Biochemist: What surface does this antibody Fv cover on its target, a PIN domain-containing protein from the TACK group?

The target: MKRRVYVNKRKFRVLLDTSFILPFLGFKTDEVVMKTLPKLRNYDLYYSDLSLLEALWKIVKVIKREDLGIVVEGLKLIKRDLSLLDIDERAVEVALTLYICGHKDLIDNLLYGIAVSKNTKFLTVDKTLKDFVKEQGYVDVFIHPEELE

The starting binder: VH: DVQLQESGPSLVKPSQTLSLTCSVTGDSSTIGPWSWIRKFPGNRLEYMGYVFGVRNTYYNPSLKSRISITRDTSKNQYYLDLNSVTTEDTATYYCANDGFEYWGQGTLVTVSA VL: DIVLTQSPATLSVTPGNSVSLSCRASQSVRRSLHWYQQKSHESPRLLIKYASESESGIPSRFRGRGRGTRFRLSINSVETEDFGMYFCQQDYDYPYTFGGGTKLEIK

The two are predicted to dock like this:
Amino acid sequence: MKRRVYVNKRKFRVLLDTSFILPFLGFKTDEVVMKTLPKLRNYDLYYSDLSLLEALWKIVKVIKREDLGIVVEGLKLIKRDLSLLDIDERAVEVALTLYICGHKDLIDNLLYGIAVSKNTKFLTVDKTLKDFVKEQGYVDVFIHPEELE
Amino acid sequence: DVQLQESGPSLVKPSQTLSLTCSVTGDSSTIGPWSWIRKFPGNRLEYMGYVFGVRNTYYNPSLKSRISITRDTSKNQYYLDLNSVTTEDTATYYCANDGFEYWGQGTLVTVSA
Amino acid sequence: DIVLTQSPATLSVTPGNSVSLSCRASQSVRRSLHWYQQKSHESPRLLIKYASESESGIPSRFRGRGRGTRFRLSINSVETEDFGMYFCQQDYDYPYTFGGGTKLEIK
Repeated sequence: MKRRVYVNKRKFRVLLDTSFILPFLGFKTDEVVMKTLPKLRNYDLYYSDLSLLEALWKIVKVIKREDLGIVVEGLKLIKRDLSLLDIDERAVEVALTLYICGHKDLIDNLLYGIAVSKNTKFLTVDKTLKDFVKEQGYVDVFIHPEELE
Repeated sequence: DVQLQESGPSLVKPSQTLSLTCSVTGDSSTIGPWSWIRKFPGNRLEYMGYVFGVRNTYYNPSLKSRISITRDTSKNQYYLDLNSVTTEDTATYYCANDGFEYWGQGTLVTVSA
Repeated sequence: DIVLTQSPATLSVTPGNSVSLSCRASQSVRRSLHWYQQKSHESPRLLIKYASESESGIPSRFRGRGRGTRFRLSINSVETEDFGMYFCQQDYDYPYTFGGGTKLEIK
């Protein structure tokens, strides 16, 4: 566990979805995400290599030579200030179950599964997965950026 | 404990660029946000903007065309550049973390011909 | 911009007495209103965050309350070290704004 807690008294453990990883790598995303970034300092932040890979996939479509250093520095910040959560068998079971039940976005399913398995909130702007898991009777671990304090 | 220290010139001529450095030390997150605030003569405080992560910025619309906030993560420093200054930019400039628990000591910058 | 109006502008008090400072917002900031003390030649010092939460190390004689558009900072039994400027600040919406301040001075 990282030593960041001394500045964050109202901490949830929060897993970041890909939209929140992109700004750390120096790329803008939805305004609602960008406006709430400062509030992340109040939380115990986690990331997955799945979100990092998905972010890099989006980045390669627009990256220029001058951005390379920014992405590398962003990754250094992520590794220093956020904590990595790995995929485990429980996350895979949850994710594949959601896939079989009809939610075909496997990366999002895995991120949800990790959040459930590791007892974190899942910070995302995506309402579709939240509505889907609610219909299936799964636990609601979602938090929207507008709910951050 | 986190400590912030402003540095830079105390006198700047009109139309020039005001450039300040904030150095951050202590056991703290380096993600930010890291903010600049200024206090005018007469005790009026103005939030200027922040940098978060490597290059995510917010600037007060009153300063948007003139302000730039950047950082060097390897030195744990961040910078304020304010272009085309006038005597109305004379103020004490502070750097602070967002949430404003930690402030630098402040540096008075006078804009005078 | 959300305007914060502080009153009174100056408040004279004899040490040992209690005072209350007012901050009014031009629109609701919910509980996103914070209080700072600034003594001469010093940097602002955070006292109260989110209307009523004391910052670590702040004496219990400082107490905040309010929500929405009306907020107050109370100082019970003012001490000589308490004289200086007091500012409210909102971070509900950008740009963040500060009140004009209340000067607390010895009577």

Structural biologist: A mostly helical face, where the target's nonpolar Phe24, Leu37, Pro38, Ile70 and Leu77 lie among charged residues such as Arg41, Asp67 and Asp81. Numbering runs sequentially along each chain. All structures here are computed, and binding changes reflect a model's assessment of each interface, not measurements.

Biochemist: The first round is heavy F52R/R55H. In CDR-H2, Phe52 rests on target Phe24 and Leu37, while Arg55 contacts Gly26 and Ile70 and salt-bridges Asp67. Does this strengthen binding?

Structural biologist: No, predicted binding gets far weaker, and the binder cannot be placed reliably. Charging a nonpolar contact and shortening the arginine could both hurt.

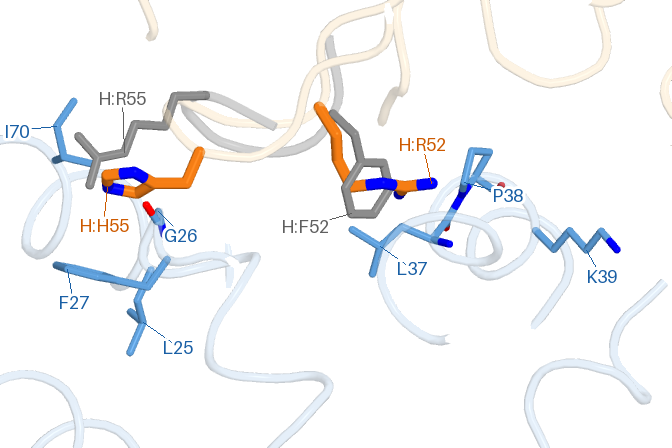
Heavy F52R/R55H overlaid on the earlier pose near target Gly26, Leu37 and Ile70, with old side chains gray, new ones orange and target residues blue. The close-ups each come from a single predicted structure, whose polar contacts are dashed; the description keeps to bonds found in a majority of the models.

Biochemist: Light E55M replaces a CDR-L2 glutamate with no stable target contact. The consequence?

Structural biologist: None, by prediction. Methionine finds no lasting partner either.

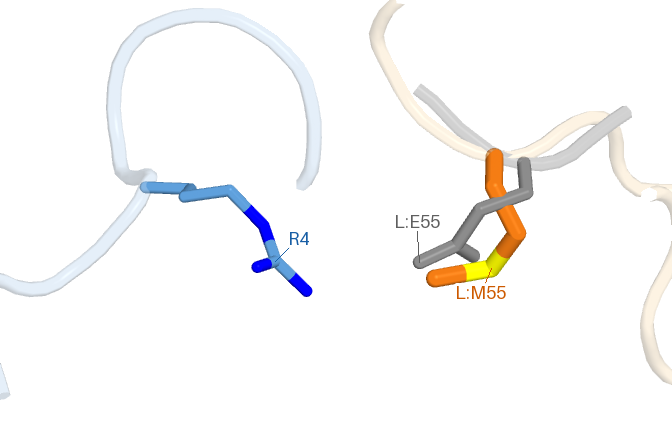
Light E55M with target Arg4.

Biochemist: Light Y94T replaces a CDR-L3 tyrosine that grazes target Lys35 and Pro38. Is it a poorer binder?

Structural biologist: No, it is predicted to be better, and becomes the baseline. Threonine only brushes Lys35, so the contacts explain little; perhaps a small polar group fits more easily.

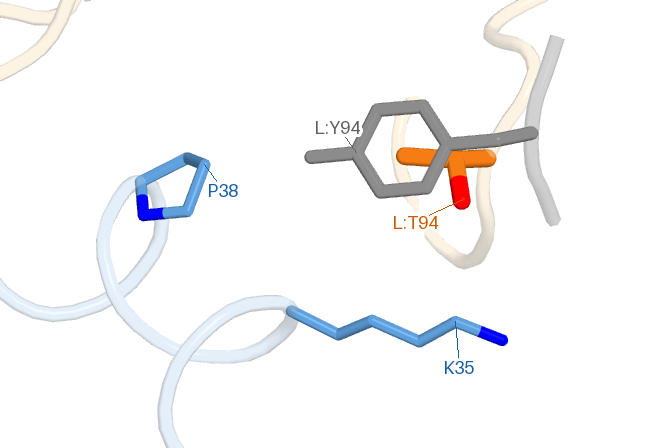
Light Y94T with target Lys35 and Pro38.

Biochemist: Heavy Y50V/R55H alters Arg55 again, along with a tyrosine lying against target Pro38. Does binding strengthen?

Structural biologist: No, the prediction is far weaker, with no trustworthy pose. Valine may be too short to cover the proline, and histidine to reach Asp67.

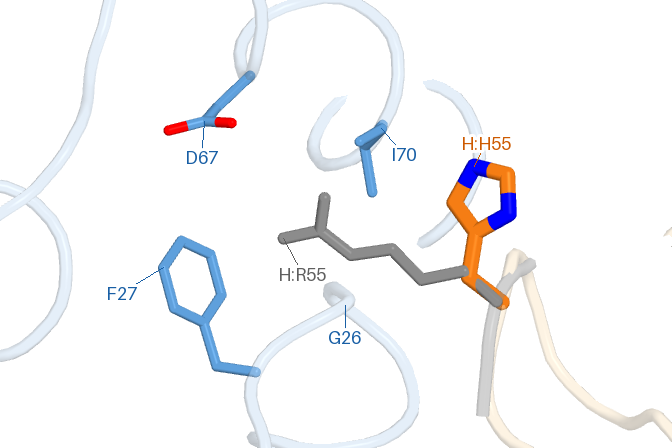
Heavy R55H with target Gly26, Asp67 and Ile70.

Biochemist: Next is heavy D98N/light R31L. Asp98, in CDR-H3, packs and forms a backbone hydrogen bond with target Arg41; Arg31 has no steady partner. Your verdict?

Structural biologist: Unchanged, as modelled. The pose moves, Asn98 keeps the packing without the hydrogen bond, and Leu31 stays unengaged. That bond looks dispensable.

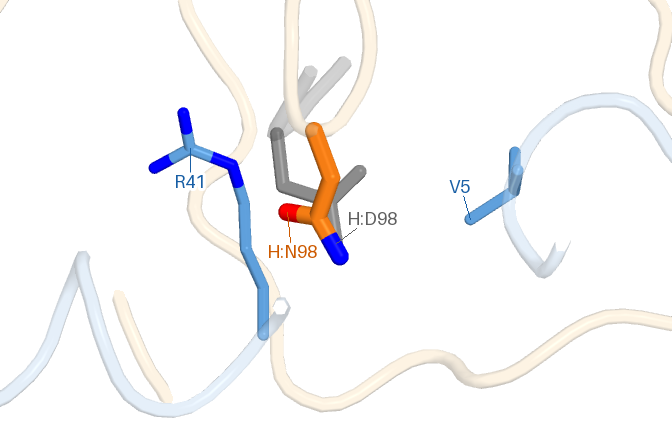
Heavy D98N with target Val5 and Arg41.

Biochemist: Heavy S29I/R55T replaces Arg55 and a CDR-H1 serine skimming target Arg80 and Asp81. Is this poorer than the baseline?

Structural biologist: Yes, far poorer in the prediction. The binder shifts, Ile29's backbone bonds to Arg80, and the light chain picks up target Arg10. Thr55 retains only Ile70. Losing the arginine's polar links is a likely cause, though it never changes alone.

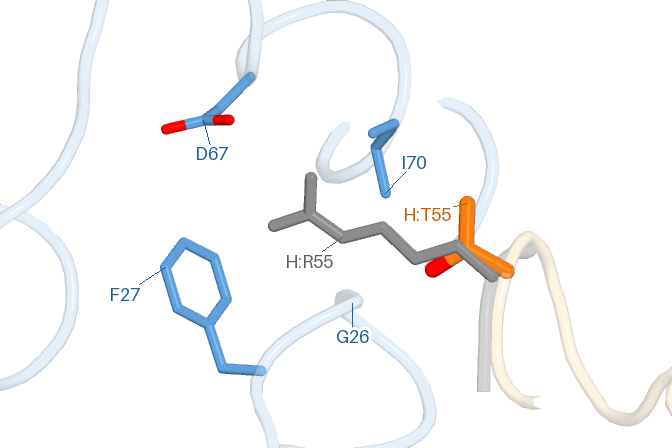
Heavy R55T with target Gly26, Asp67 and Ile70.

Biochemist: Does heavy F52I/light E55V strengthen binding? Phe52 covers target Phe24 and Leu37, and Glu55 has no regular contact.

Structural biologist: Yes, it is predicted to, and both substitutions join the baseline. Ile52 keeps both partners and adds Pro38, while heavy Thr73 packs against target Leu77. Val55 remains unengaged. A branched side chain may fit the nonpolar patch better, but the pair shares the credit.

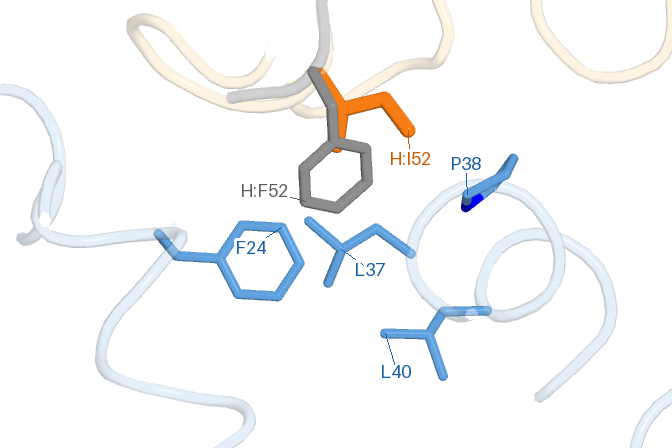
Heavy F52I with target Phe24, Leu37 and Pro38.

Biochemist: In heavy G53S/light R30G, the glycine lightly touches target Phe24 and Leu77, and the arginine grazes Glu146 and Glu149. A verdict on the effect?

Structural biologist: Decline, and a large predicted one. Ser53 also brushes Pro23, and Gly30 loses touch. The pose shifts, gaining some packing but costing heavy-chain contacts with target Asp81, Glu73 and Met34. The loop may need glycine's compactness or flexibility.

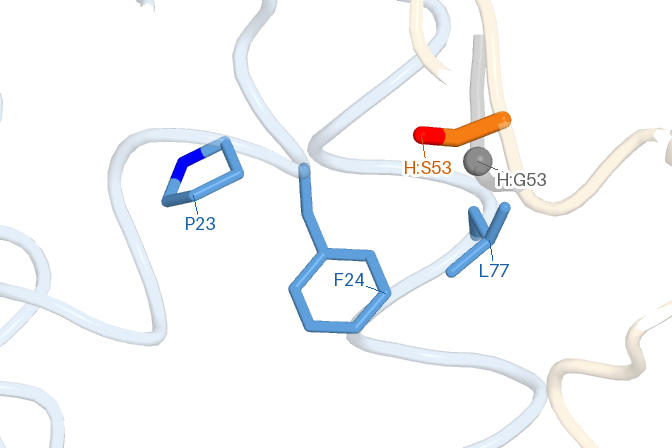
Heavy G53S with target Pro23, Phe24 and Leu77.

Biochemist: Heavy G53S/light Y50R pairs that substitution with replacing a tyrosine hydrogen-bonded to target Asn42. A poorer binder?

Structural biologist: Yes, computed to be far poorer. Ser53 sits as before, and heavy Thr73 leaves Leu77. Arg50 salt-bridges target Glu149, but loses Asn42 and approaches the like-charged Lys11. Serine is common to both declines, which is suggestive without isolating it.

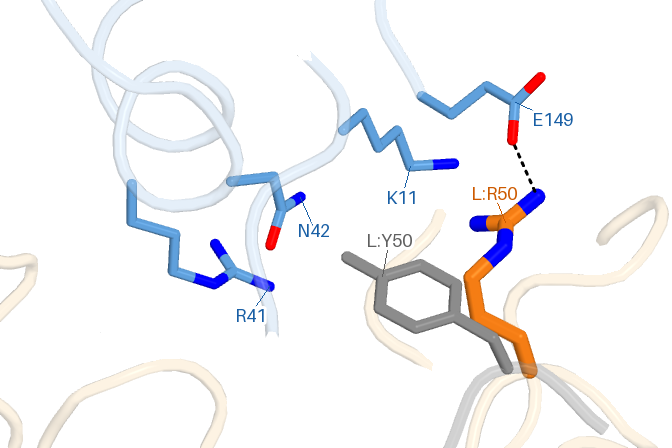
Light Y50R with target Lys11, Asn42 and Glu149.

Biochemist: Now heavy D27E/S29N. Asp27 has no stable partner, while Ser29 in this baseline hydrogen-bonds to target Asp81. Is binding stronger?

Structural biologist: No, it is expected to stay about the same. Glu27 grazes target Arg4 and Tyr6, Asn29 merely brushes Asp81, and heavy Ile52 loses Phe24. The serine's bond seems expendable.

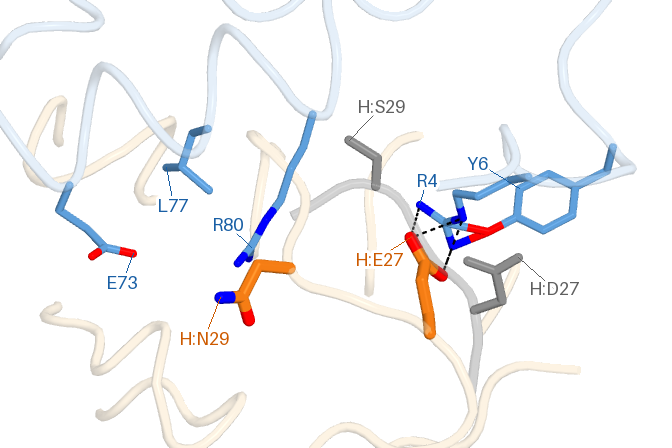
Heavy D27E/S29N near target Arg4, Tyr6 and Arg80, with the old binder overlaid on the new pose.

Biochemist: Heavy S29D/V54F changes that serine and a valine nestled against target Ile70 and Glu73. In a word?

Structural biologist: Decline, predicted to be steep. Asp29 pairs with target Lys2 and Phe54 keeps valine's partners, but heavy Arg55 loses its Asp67 salt bridge and Thr73 its bond to Glu73. The bulky ring may displace its neighbours.

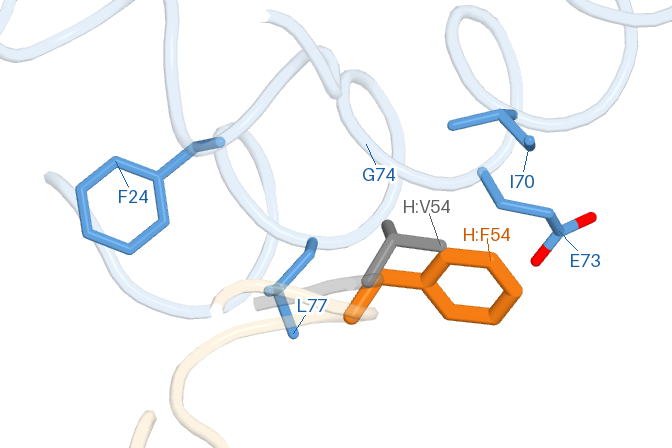
Heavy V54F with target Phe24, Ile70 and Glu73.

Biochemist: Heavy Y102T replaces a CDR-H3 tyrosine without lasting target contact. Is it poorer?

Structural biologist: No, the model finds it equivalent. Threonine is just as uninvolved.

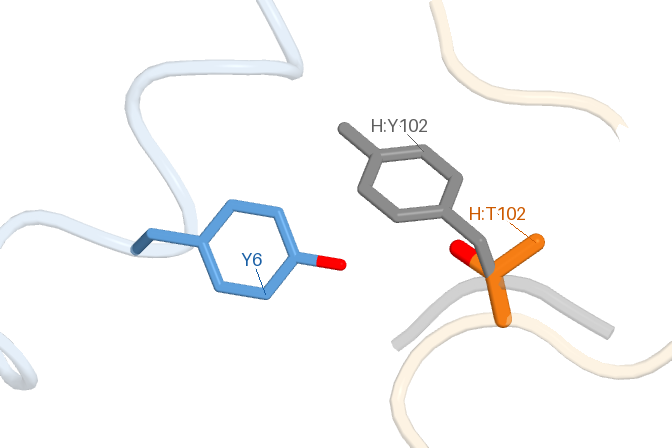
Heavy Y102T with target Tyr6.

Biochemist: Heavy S29R/Y50R puts arginines where serine bonds to target Asp81 and tyrosine covers Pro38. Does that strengthen binding?

Structural biologist: No, modelled binding is far weaker. Arg29 bonds to the target backbone at Leu40 and Tyr43 but nears the positive Arg10. Arg50 only skims Met34 and Pro38, and heavy Asn56 loses Pro23 and Met34. Repulsion and lost ring packing may both contribute.

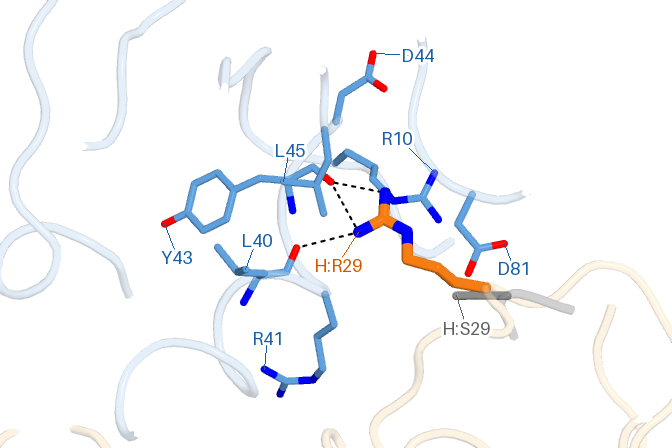
Heavy S29R with target Arg10, Leu40, Tyr43 and Asp81.

Biochemist: In heavy W34K/N56A, the tryptophan has no steady target contact. The asparagine bonds to target Pro23's backbone and lies against Pro23, Met34 and Leu37. One word?

Structural biologist: Improvement, by prediction, so both enter the baseline. Lys34 stays unengaged and Ala56 barely reaches those partners. The binder resettles: heavy Thr30 takes over from Thr73 on target Leu77, and heavy Ile31 gains Arg41 while losing its backbone bond to Asp81. The new seating may be the benefit, and either substitution could cause it.

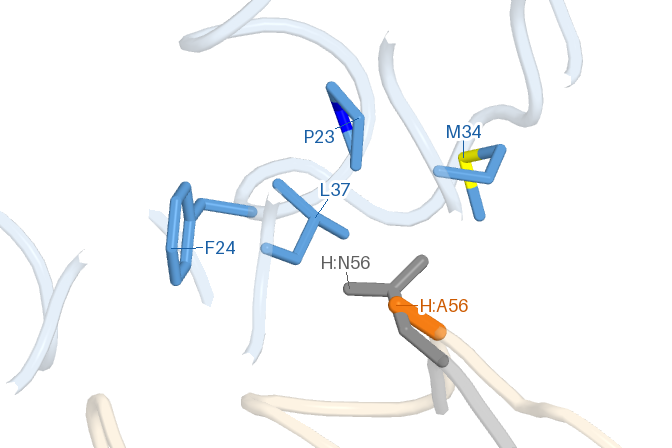
Heavy N56A with target Pro23, Met34 and Leu37.

Biochemist: Consider heavy I52F/light T94L. Ile52 contacts target Phe24, Leu37 and Pro38, and Thr94 now hydrogen-bonds to Lys35. Is this a poorer binder?

Structural biologist: Yes, predicted to be poorer. Phe52 misses Pro38, and Leu94 touches Lys35 without a hydroxyl to bond it. Either loss could outweigh heavy Asp98's added packing on target Arg41.

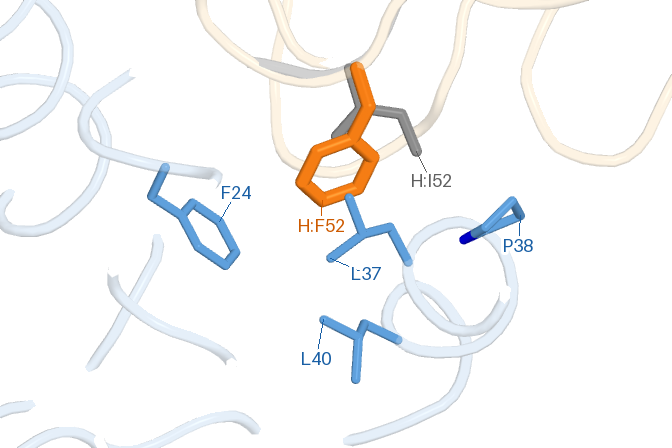
Heavy I52F with target Phe24, Leu37 and Pro38.

Biochemist: Which design is best overall?

Structural biologist: The one carrying heavy W34K/F52I/N56A and light E55V/Y94T. It is predicted to bind far better than the start, with a confidently modelled interface.

Its sequence: VH: DVQLQESGPSLVKPSQTLSLTCSVTGDSSTIGPKSWIRKFPGNRLEYMGYVIGVRATYYNPSLKSRISITRDTSKNQYYLDLNSVTTEDTATYYCANDGFEYWGQGTLVTVSA VL: DIVLTQSPATLSVTPGNSVSLSCRASQSVRRSLHWYQQKSHESPRLLIKYASESVSGIPSRFRGRGRGTRFRLSINSVETEDFGMYFCQQDYDTPYTFGGGTKLEIK

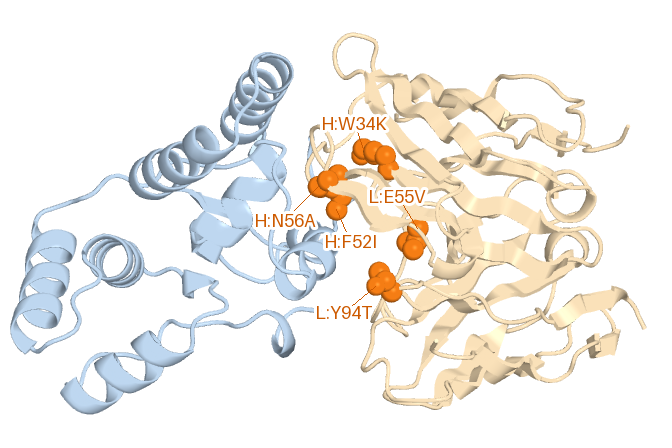
The final complex, target pale blue and binder pale orange, with substituted side chains as orange spheres.

Biochemist: So what does this target want?

Structural biologist: The predictions favor nonpolar heavy-chain side chains at the centre: Ile31 against target Phe24, Leu40 and Leu45, Ile52 across Phe24, Leu37 and Pro38, and Pro33 and Tyr50 on Pro38. They favor compact residues at heavy 53, 54 and 56, and a long, positive Arg55 reaching target Asp67 and Gly26.

Polar links surround that centre: heavy Thr30 and Thr73 to target Asp81 and Glu73, and light Tyr50, Asp91 and Thr94 to Asn42, Arg41 and Lys35. The predictions argue against shortening heavy Arg55, enlarging heavy 53 or 54, putting charge on the nonpolar patch, or placing arginine near target Arg10 or Lys11. Those cautions come from paired substitutions, so blame at any one position remains an inference.